A minibinder against bacterial endoribonuclease L-PSP

The starting design was an 81-residue, three-helix minibinder that laid its second helix across bacterial endoribonuclease L-PSP, with the other two helices adding contacts on either side. All complexes here were modeled, and the binding outcomes are predictions rather than measurements.

Target sequence: MRIGIISENYFYSEEDGMTQIQRIDTNARLAEAVIYQGVVYFAGQVPETSVEQNTYEQTKEVLTLIDKLLEKIHSHKRRILNAQIFLANMQDYTLMNQAWDEWVDVQNPPARATVEAKLADPRWKVEIVITAAV

Starting binder: NESEEEIREEIEELIEEMERIIRELVKEGGDYDELVSFTFRFILYVRNNASEVDPEKVREVLKEALEALKEALEENKKKNQ

Folding the sequences together gives this model.
């Protein structure tokens, strides 16, 4: 494999360093992303500007935020492994799926679970937690 | 004689060019996702451990990685002709 040849001299002495946990955009409470063993774990994504709009619009914003996070680490939605979706109200399942179905890579869909939960801000109708390959 | 500062400046230039190519490869499809993934994790390691790494060895590895990325980009262009 090309990459194995490229890193041969360096990996001989530094291999364990590249298997360490790496954190991106950290504050005292959390990191926006944590990378370990080729997997990225993102902080839960919630609406920021669409908080007064319905679940369809809020889901569209959240998925856009996810695309931006993936782009920052040179990954892509085709590489998402798992998506955990939290809905404030399960009656919004169809609205959430309308936004999701417009966005998802149908050839590489992630594993997914959707449950109802009371979210930390009463205006949030959706929160999505993603893991991806990186 | 080349100073450590000069080597570290070249390292940043190499990383910038590599990330430009990486962005193009990711946009063009998934054929090189493994190469991109490994290369990015090395870049992240170098950035997070700048004071601990050997700059001459890092530069050598980055030059090799850059050539692999250039070959991948050229190969990808041929697929699209």
């Amino acid at each position: 494999m090309r990459i194995g040849i490229i890193s041969e001299n360096y990996f001989y002495s530094e291999e364990d360093g590249m298997t360490q946990i790496q954190r991106i955009d950290t504050n005292a409470r959390l990191a926006e992303a944590v990378i370990y063993q080729g997997v990225v774990y993102f902080a839960g994504q919630v609406p920021e500007t669409s908080v007064e709009q319905n679940t369809y619009e809020q889901t569209k914003e959240v998925l856009t935020l996810i695309d931006k996070l993936l782009e920052k680490i040179h990954s892509h939605k085709r590489r998402i492994l798992n998506a955990q979706i939290f809905l404030a109200n399960m009656q919004d399942y169809t609205l959430m799926n309308q936004a999701w179905d417009e966005w998802v890579d149908v050839q590489n869909p992630p594993a997914r679970a959707t449950v109802e939960a009371k979210l930390a801000d009463p205006r949030w109708k959706v929160e999505i937690v993603i893991t991806a390959a990186v | 004689n080349e100073s450590e500062e000069e080597i570290r400046e070249e390292i940043e230039e190499l990383i910038e060019e590599m990330e430009r190519i990486i962005r193009e490869l990711v946009k063009e499809g998934g054929d090189y996702d493994e190469l991109v993934s490994f290369t990015f994790r090395f870049i992240l390691y170098v950035r997070n451990n700048a004071s601990e790494v050997d700059p001459e060895k890092v530069r050598e590895v980055l030059k090799e990685a850059l050539e692999a990325l250039k070959e991948a980009l050229e190969e990808n262009k041929k697929k699209n002709q």

On the binder's second helix, Phe38, Phe42 and Tyr45 lay against the target's N-terminal stretch, Phe40 met target Ile73, His74 and Val134, and Asp33 paired with target Arg78 and Arg79. The first helix gathered around target His74, while the third rested on target Tyr10.

1. F40H and L44A, both in the second helix, gave a far poorer predicted binder than the start. Binder Phe40 had packed against target Ile73, His74 and Val134, and Leu44 against target Gln22. The variant could not be placed with confidence. A more polar ring and a shorter side chain probably gave up useful nonpolar packing, though either could have been responsible.

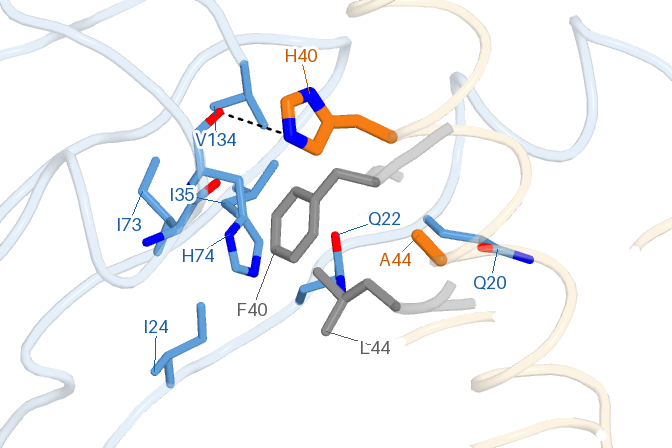
F40H and L44A near target Gln22, Ile73, His74 and Val134, with old side chains in gray, new ones in orange and target residues in blue. The close-ups each come from a single predicted structure, whose polar contacts are dashed; only those that persist from model to model count as bonds in the text.

2. With Y45D and V58L, the design was a poorer predicted binder than the start. Binder Tyr45 had covered target Tyr10, Gly17 and Met18 and hydrogen-bonded to Glu14, whereas the small aspartate only grazed target Tyr10 and Phe11. In the third helix, Leu58 lost valine's contact with target Tyr10. The binder shifted, perhaps because its hold on that ring had loosened.

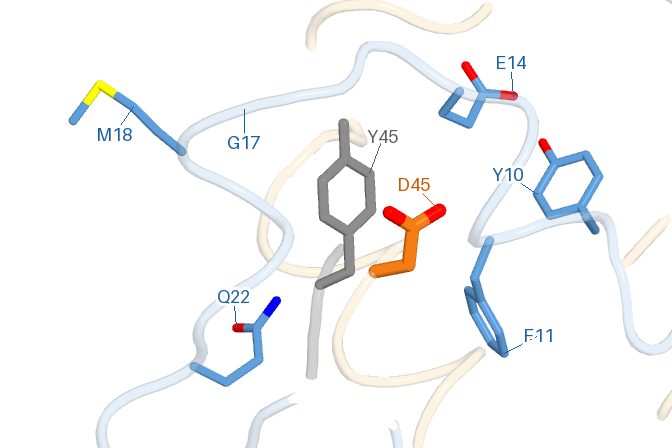
Y45D beside target Tyr10, Phe11, Glu14, Gly17 and Met18.

3. The next step combined E19Y, L44H and E64I and produced a much poorer predicted binder. Binder Glu19 had hydrogen-bonded to target His74, Leu44 had rested on target Gln22, and Glu64 had been marginal. No reliable arrangement emerged, so the first two mutations are suspects only because they replaced closer contacts.

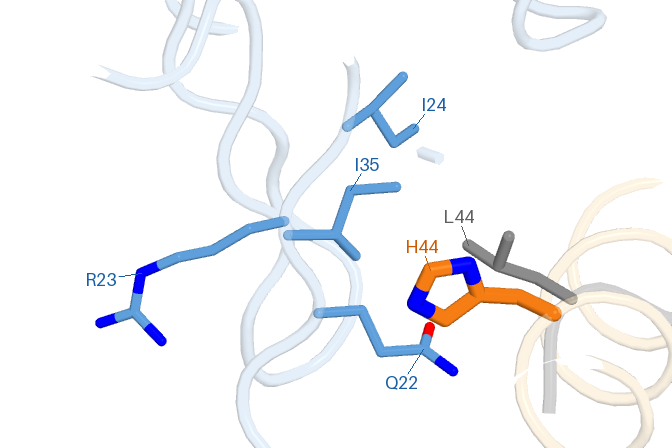
L44H, laid onto the earlier design's pose, near target Gln22, Arg23, Ile24 and Ile35.

4. E34D and F38E made a better predicted binder than the start, and both were carried forward. Binder Glu34 had lacked a steady partner, but Asp34 packed against target Ile3 and formed a salt bridge with Arg79. Binder Phe38 had touched target Ile3, Ser7, Phe11 and Met18; the glutamate instead hydrogen-bonded to the target backbone from Gly4 through Ser7. A helix begins there, so the carboxylate plausibly capped its exposed amide groups. Together the gains apparently outweighed losses elsewhere, including binder Tyr45's bond to target Glu14.

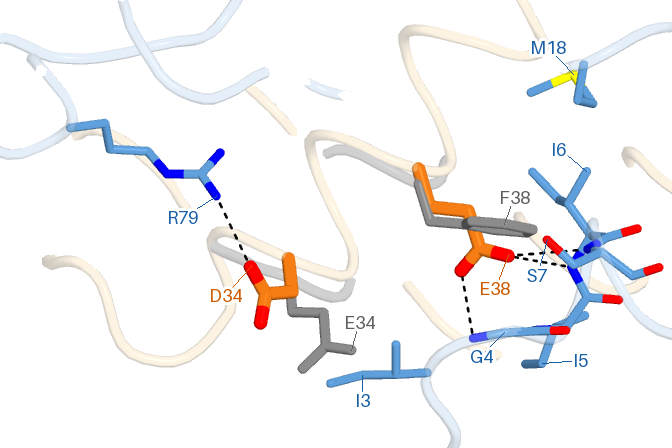
F38E and E34D with target Ile3 through Ser7, Met18 and Arg79.

5. Adding M18I, I22M and R23D in the first helix yielded a better predicted binder, which became the best design so far. Binder Arg23 had only brushed target His74, while Asp23 hydrogen-bonded to it, a natural pairing of carboxylate and imidazole. Binder Met22 kept isoleucine's packing on that histidine, and Val36 joined in. Position 18 had no steady contact before or after. The new bond is an attractive explanation, but R23D was not tested alone.

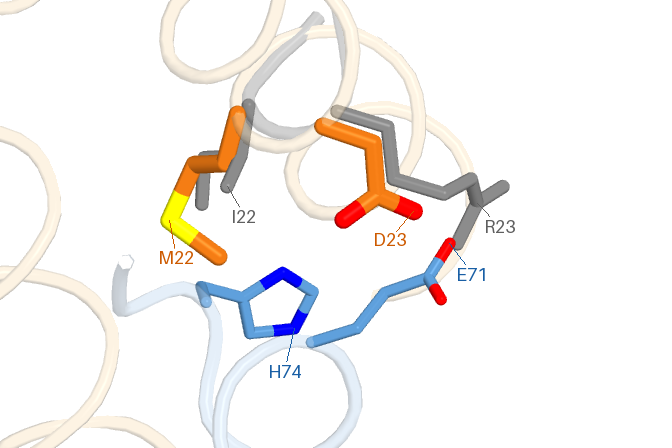
I22M and R23D beside target Glu71 and His74.

6. A far poorer predicted binder came from D33L, L44I, V58Y and A68S. Leucine removed the charge behind binder Asp33's salt bridge to target Arg78, and isoleucine changed the branching where Leu44 met target Gln22 and Ile24. The other two sites had been peripheral. The modeled complex was too uncertain to show new contacts.

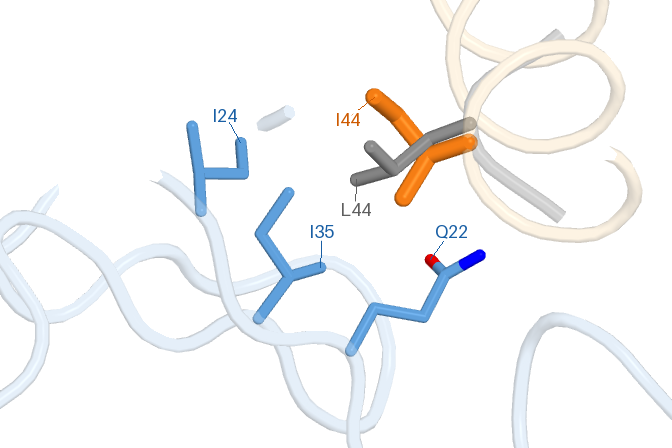
L44I near target Gln22, Ile24 and Ile35.

7. E19D, V36A, F42N and E71F left a poorer predicted binder than the step 5 design. Binder Asp19 preserved the bond to target His74, but Ala36 scarcely reached that ring. Where binder Phe42 had spanned target Ile6, Tyr10 and Phe11, asparagine retained only Phe11. Binder position 71 traded a salt bridge with target Arg2 for packing on Met1. Thinner hydrophobic coverage may have contributed.

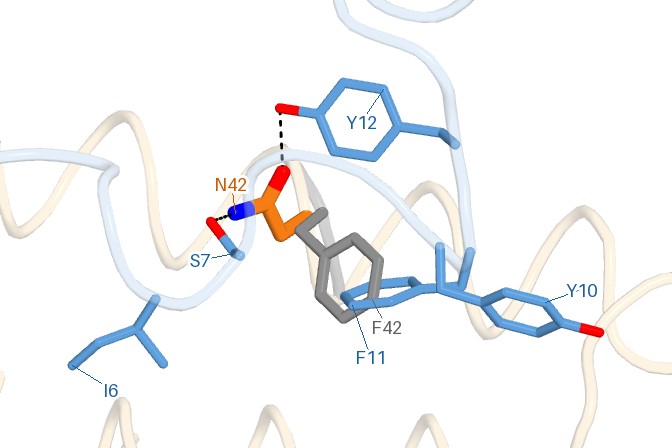
F42N among target Ile6, Ser7, Tyr10, Phe11 and Tyr12.

8. The variant carrying E38Q, R41E and E67Q was also a poorer predicted binder. Binder Gln38 lost glutamate's bond to the backbone of target Ser7, as might be expected if that site preferred a negative charge. Binder Glu41 still packed on target Val134 but lacked arginine's hydrogen bond to its backbone. Position 67 gave up only a faint contact with target Arg2.

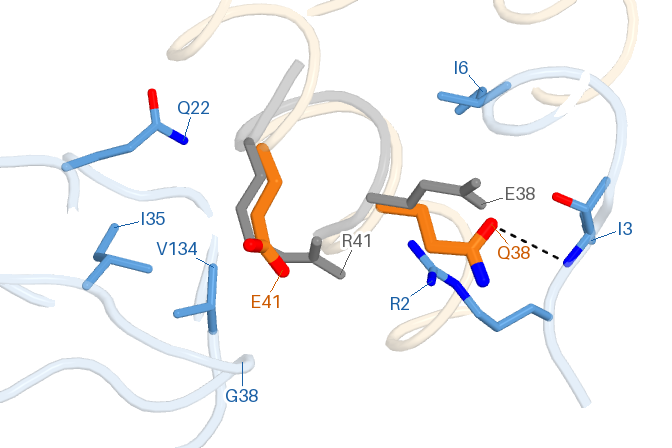
R41E and E38Q with target Ile3, Ile6, Gln22 and Val134.

9. Together, V26Y, F42Y, L44Y and K57M made a much poorer predicted binder. Binder Val26 had fitted against target His76, Phe42 and Lys57 against target Tyr10, and Leu44 against target Gln22 and Ile24. The larger tyrosines may have crowded these sites, although there was no dependable placement to confirm it.

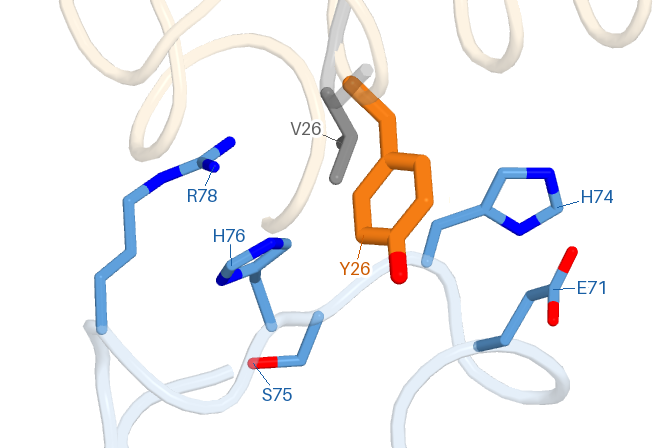
V26Y near target His74, Ser75, His76 and Arg78.

10. M22A, T39E, R41Y and L44R resulted in a far poorer predicted binder. Binder Glu39 gained packing on target Ile6, Tyr41 left target Val134 for Gly17, Met18 and Gln20, and Arg44 replaced leucine's packing with a bond to target Gln22 and contact with Ile35. Meanwhile Ala22 lost target His74, and binder Glu19, Val36 and Phe40 all lost interactions in that patch. The new contacts seemingly could not compensate.

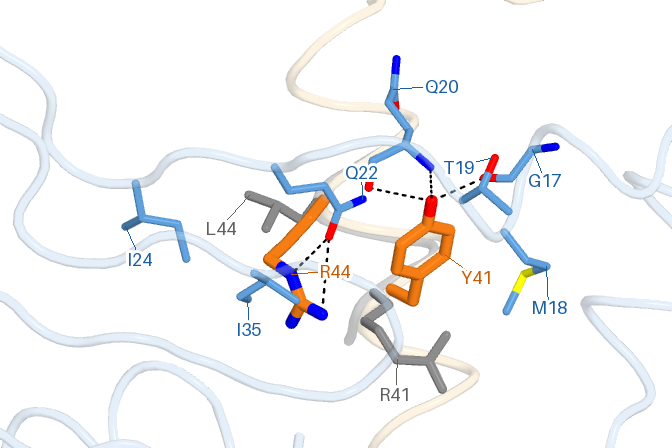
R41Y and L44R with target Gly17, Met18, Gln20, Gln22 and Ile35.

11. With E19F, F42P, L44V and N48S, the result was again a much poorer predicted binder. Phenylalanine could not reproduce binder Glu19's bond to target His74, and valine offered less reach toward target Gln22 and Ile24. Proline removed the ring lying on target Ile6, Tyr10 and Phe11, and probably disturbed the second helix. Binder Asn48 had made little contact. Where the variant sat remained unresolved.

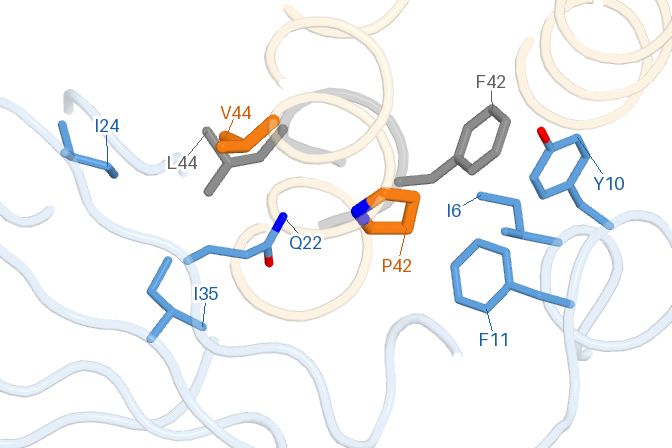
L44V and F42P, laid onto the earlier design's pose, near target Ile6, Tyr10, Gln22 and Ile24.

12. M22L, D33E, L44F and E64V gave a far poorer predicted binder, with no trustworthy model of the complex. The first three kept the general chemistry facing target His74, Arg78 and Gln22, respectively, while binder Glu64 had hardly touched the target. This suggests that length and shape mattered at one or more of these sites.

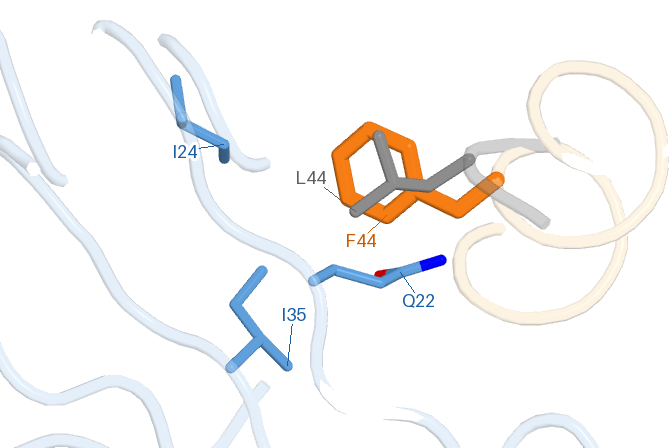
L44F beside target Gln22, Ile24 and Ile35.

13. Introducing D23G, E38K, F40L and N49D produced a much poorer predicted binder. Binder Gly23 lost the bond to target His74, and Leu40 kept target Ile73 but lost His74 and Val134. Binder Lys38 left target Ile6 and Ser7 for Tyr10, consistent with a positive charge being unsuited to the start of a helix. Binder Asp49 maintained a bond to target Gln20, but the binder as a whole moved.

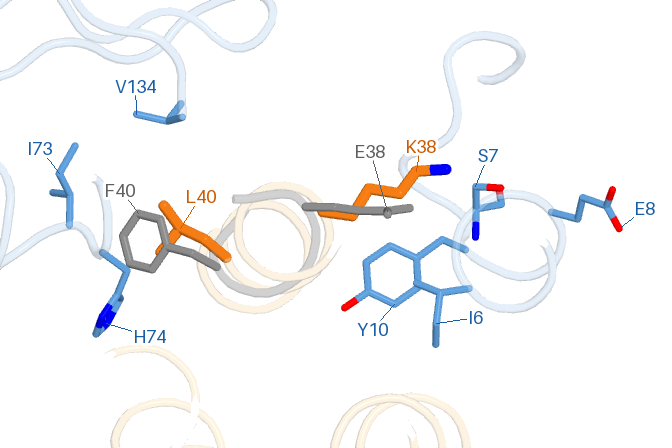
E38K and F40L with target Ile6, Ser7, Tyr10, Ile73, His74 and Val134.

14. A poorer predicted binder followed from D34G, D54N, A65T and E71M. None of the new residues held a steady contact. The salt bridges from binder Asp34 to target Arg79 and from binder Glu71 to target Arg2 disappeared, a likelier cost than the glancing contacts lost at positions 54 and 65. Glycine may also have loosened the second helix.

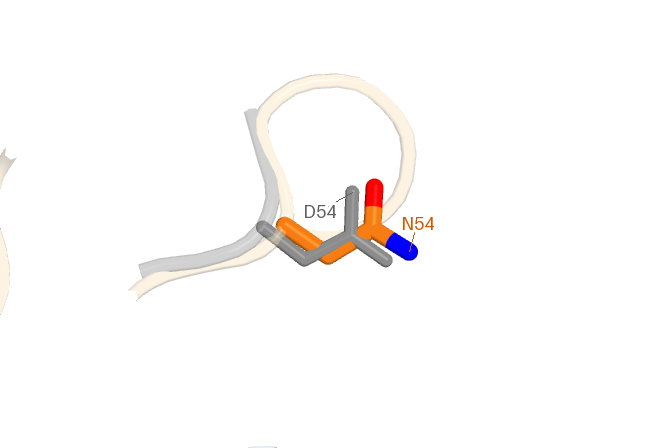
D54N, with no target residue close enough to be drawn.

15. T39I, I43V, N48Q and V58A made a better predicted binder than the step 5 design, and all were carried forward. Binder Asn48 had only skimmed target Gln22 and Arg23; glutamine, one methylene longer, hydrogen-bonded to the Arg23 backbone. Binder position 39 stayed in light contact with target Ile6, position 43 still had no steady partner, and Ala58 lost a faint touch on target Tyr10. Binder Glu38 also regained backbone bonds to target Gly4 and Ile5, so the benefit may have been partly indirect.

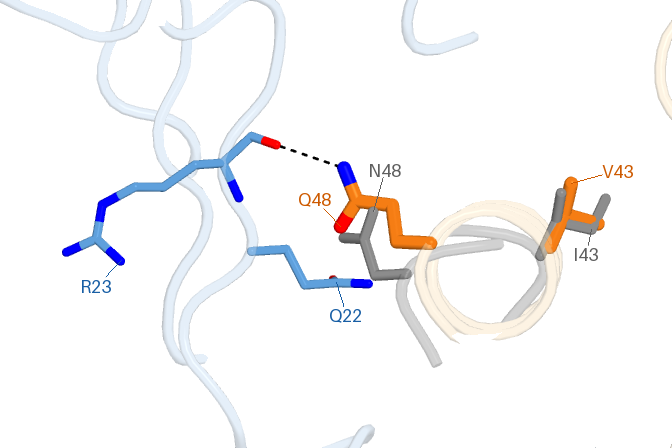
N48Q and I43V, shown with target Gln22 and Arg23.

16. Against that new best design so far, E19V, D34L, Y45K and E75R gave a far poorer predicted binder. Binder Val19 touched target His74 without the hydrogen bond, and Leu34 lost the salt bridge to target Arg79. Binder Lys45 abandoned tyrosine's packing on target Tyr10 and Gly17, while Arg75 gained only slight contact with target Ile3. The losses probably added up across the interface.

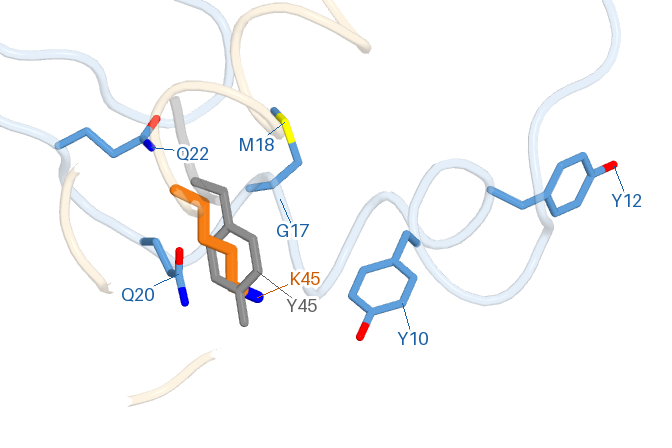
Y45K near target Tyr10, Gly17, Gln20 and Gln22.

17. V26T, S37G and N80Q yielded a comparable predicted binder and were not kept. Binder Thr26, similar in shape to valine, preserved the packing on target His76 and the backbone bond to Arg78. Binder Gly37 lost serine's bond to target Arg79 and most of its contact with Val134, suggesting that these were dispensable here. Position 80 remained off the interface.

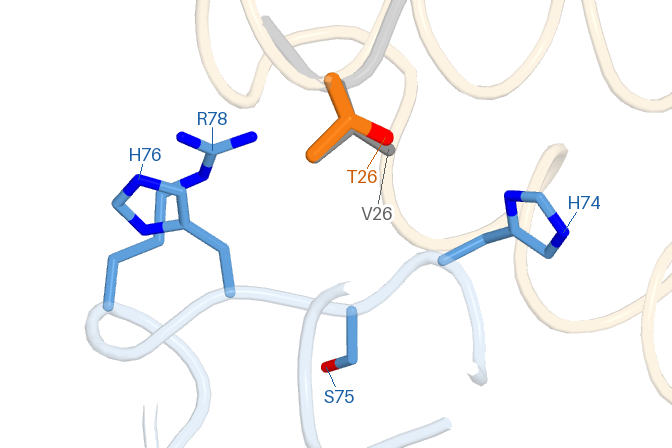
V26T beside target His74, Ser75, His76 and Arg78.

18. The combination of L35Q, I39L and F42I was a much poorer predicted binder and could not be positioned reliably. Binder Leu35 and Ile39 had only grazed the target's N-terminal residues, whereas Phe42 had packed on target Ile6, Tyr10 and Met18. Losing that broad ring is the simplest explanation, though altered packing within the binder is also possible.

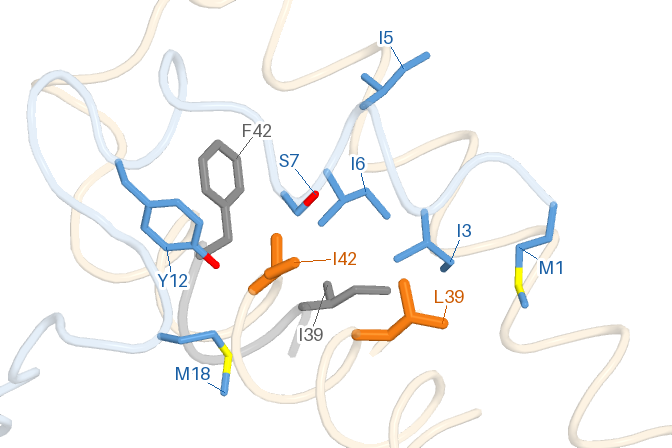
F42I and I39L near target Ile3, Ile5, Ile6 and Met18.

19. E19K, D33P, Y45F and Q48R led to a far poorer predicted binder. They removed the acids facing target His74 and Arg78, took the hydroxyl off the ring lying on target Tyr10, and replaced the glutamine bonded to target Arg23. Added positive charge plausibly suited this basic surface badly, and proline may have distorted the backbone, but the model was too uncertain to tell.

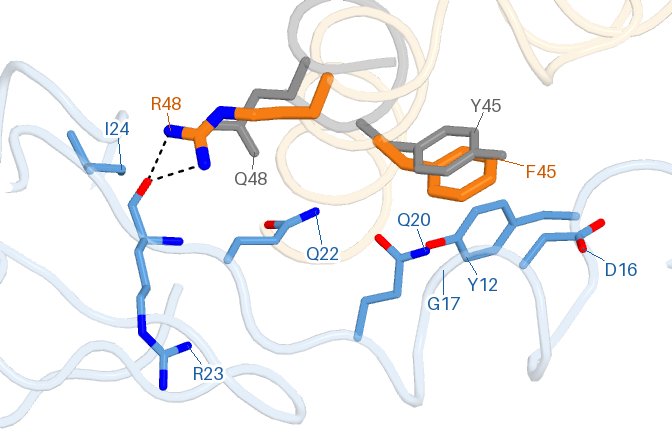
Y45F and Q48R, laid onto the earlier design's pose, near target Gly17, Gln20, Gln22 and Arg23.

The best design overall came from step 15. It carried M18I, I22M, R23D, E34D, F38E, T39I, I43V, N48Q and V58A, and was a far better predicted binder than the start, with a confidently modeled interface.

Final binder: NESEEEIREEIEELIEEIERIMDELVKEGGDYDDLVSEIFRFVLYVRQNASEVDPEKAREVLKEALEALKEALEENKKKNQ

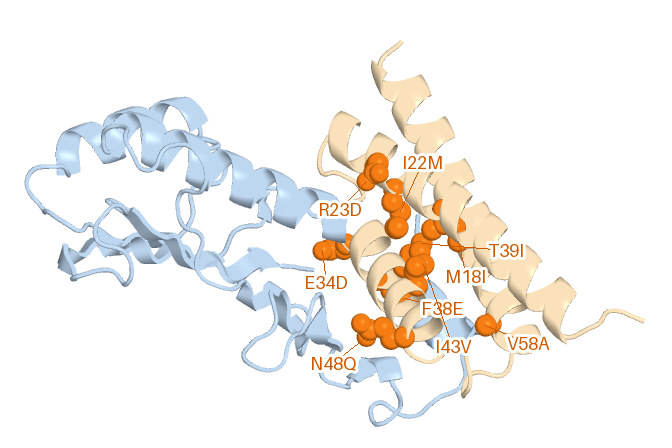
The whole final complex, with the target in pale blue, the binder in pale orange and side chains that differ from the start as orange spheres.

For this target, the predictions favor well-placed acids around a hydrophobic center. On the binder, that means Glu19 and Asp23 bonding to target His74, Asp33 and Asp34 pairing with target Arg78 and Arg79, and Glu38 meeting the target backbone at Gly4 to Ile6. In the center they favor binder Phe40 against target Ile73, His74 and Val134, the rings of binder Phe42 and Tyr45 around target Tyr10, and binder Leu44 against target Gln22 and Ile24. Binder Met22 and Val36 add nonpolar cover for target His74, and Gln48 has the reach for the backbone of target Arg23. Binder positions 26 and 37 appear to allow some small substitutions.

The predictions argue against neutralizing or reversing those acids, shrinking the aromatic side chains, giving up binder Arg41's bond to target Val134, or putting proline in the second helix. Every variant that replaced binder Leu44 was a far poorer predicted binder, whether the substitute was smaller, larger or an isomer. Because mutations always came in groups, each of these single-position preferences remains an inference.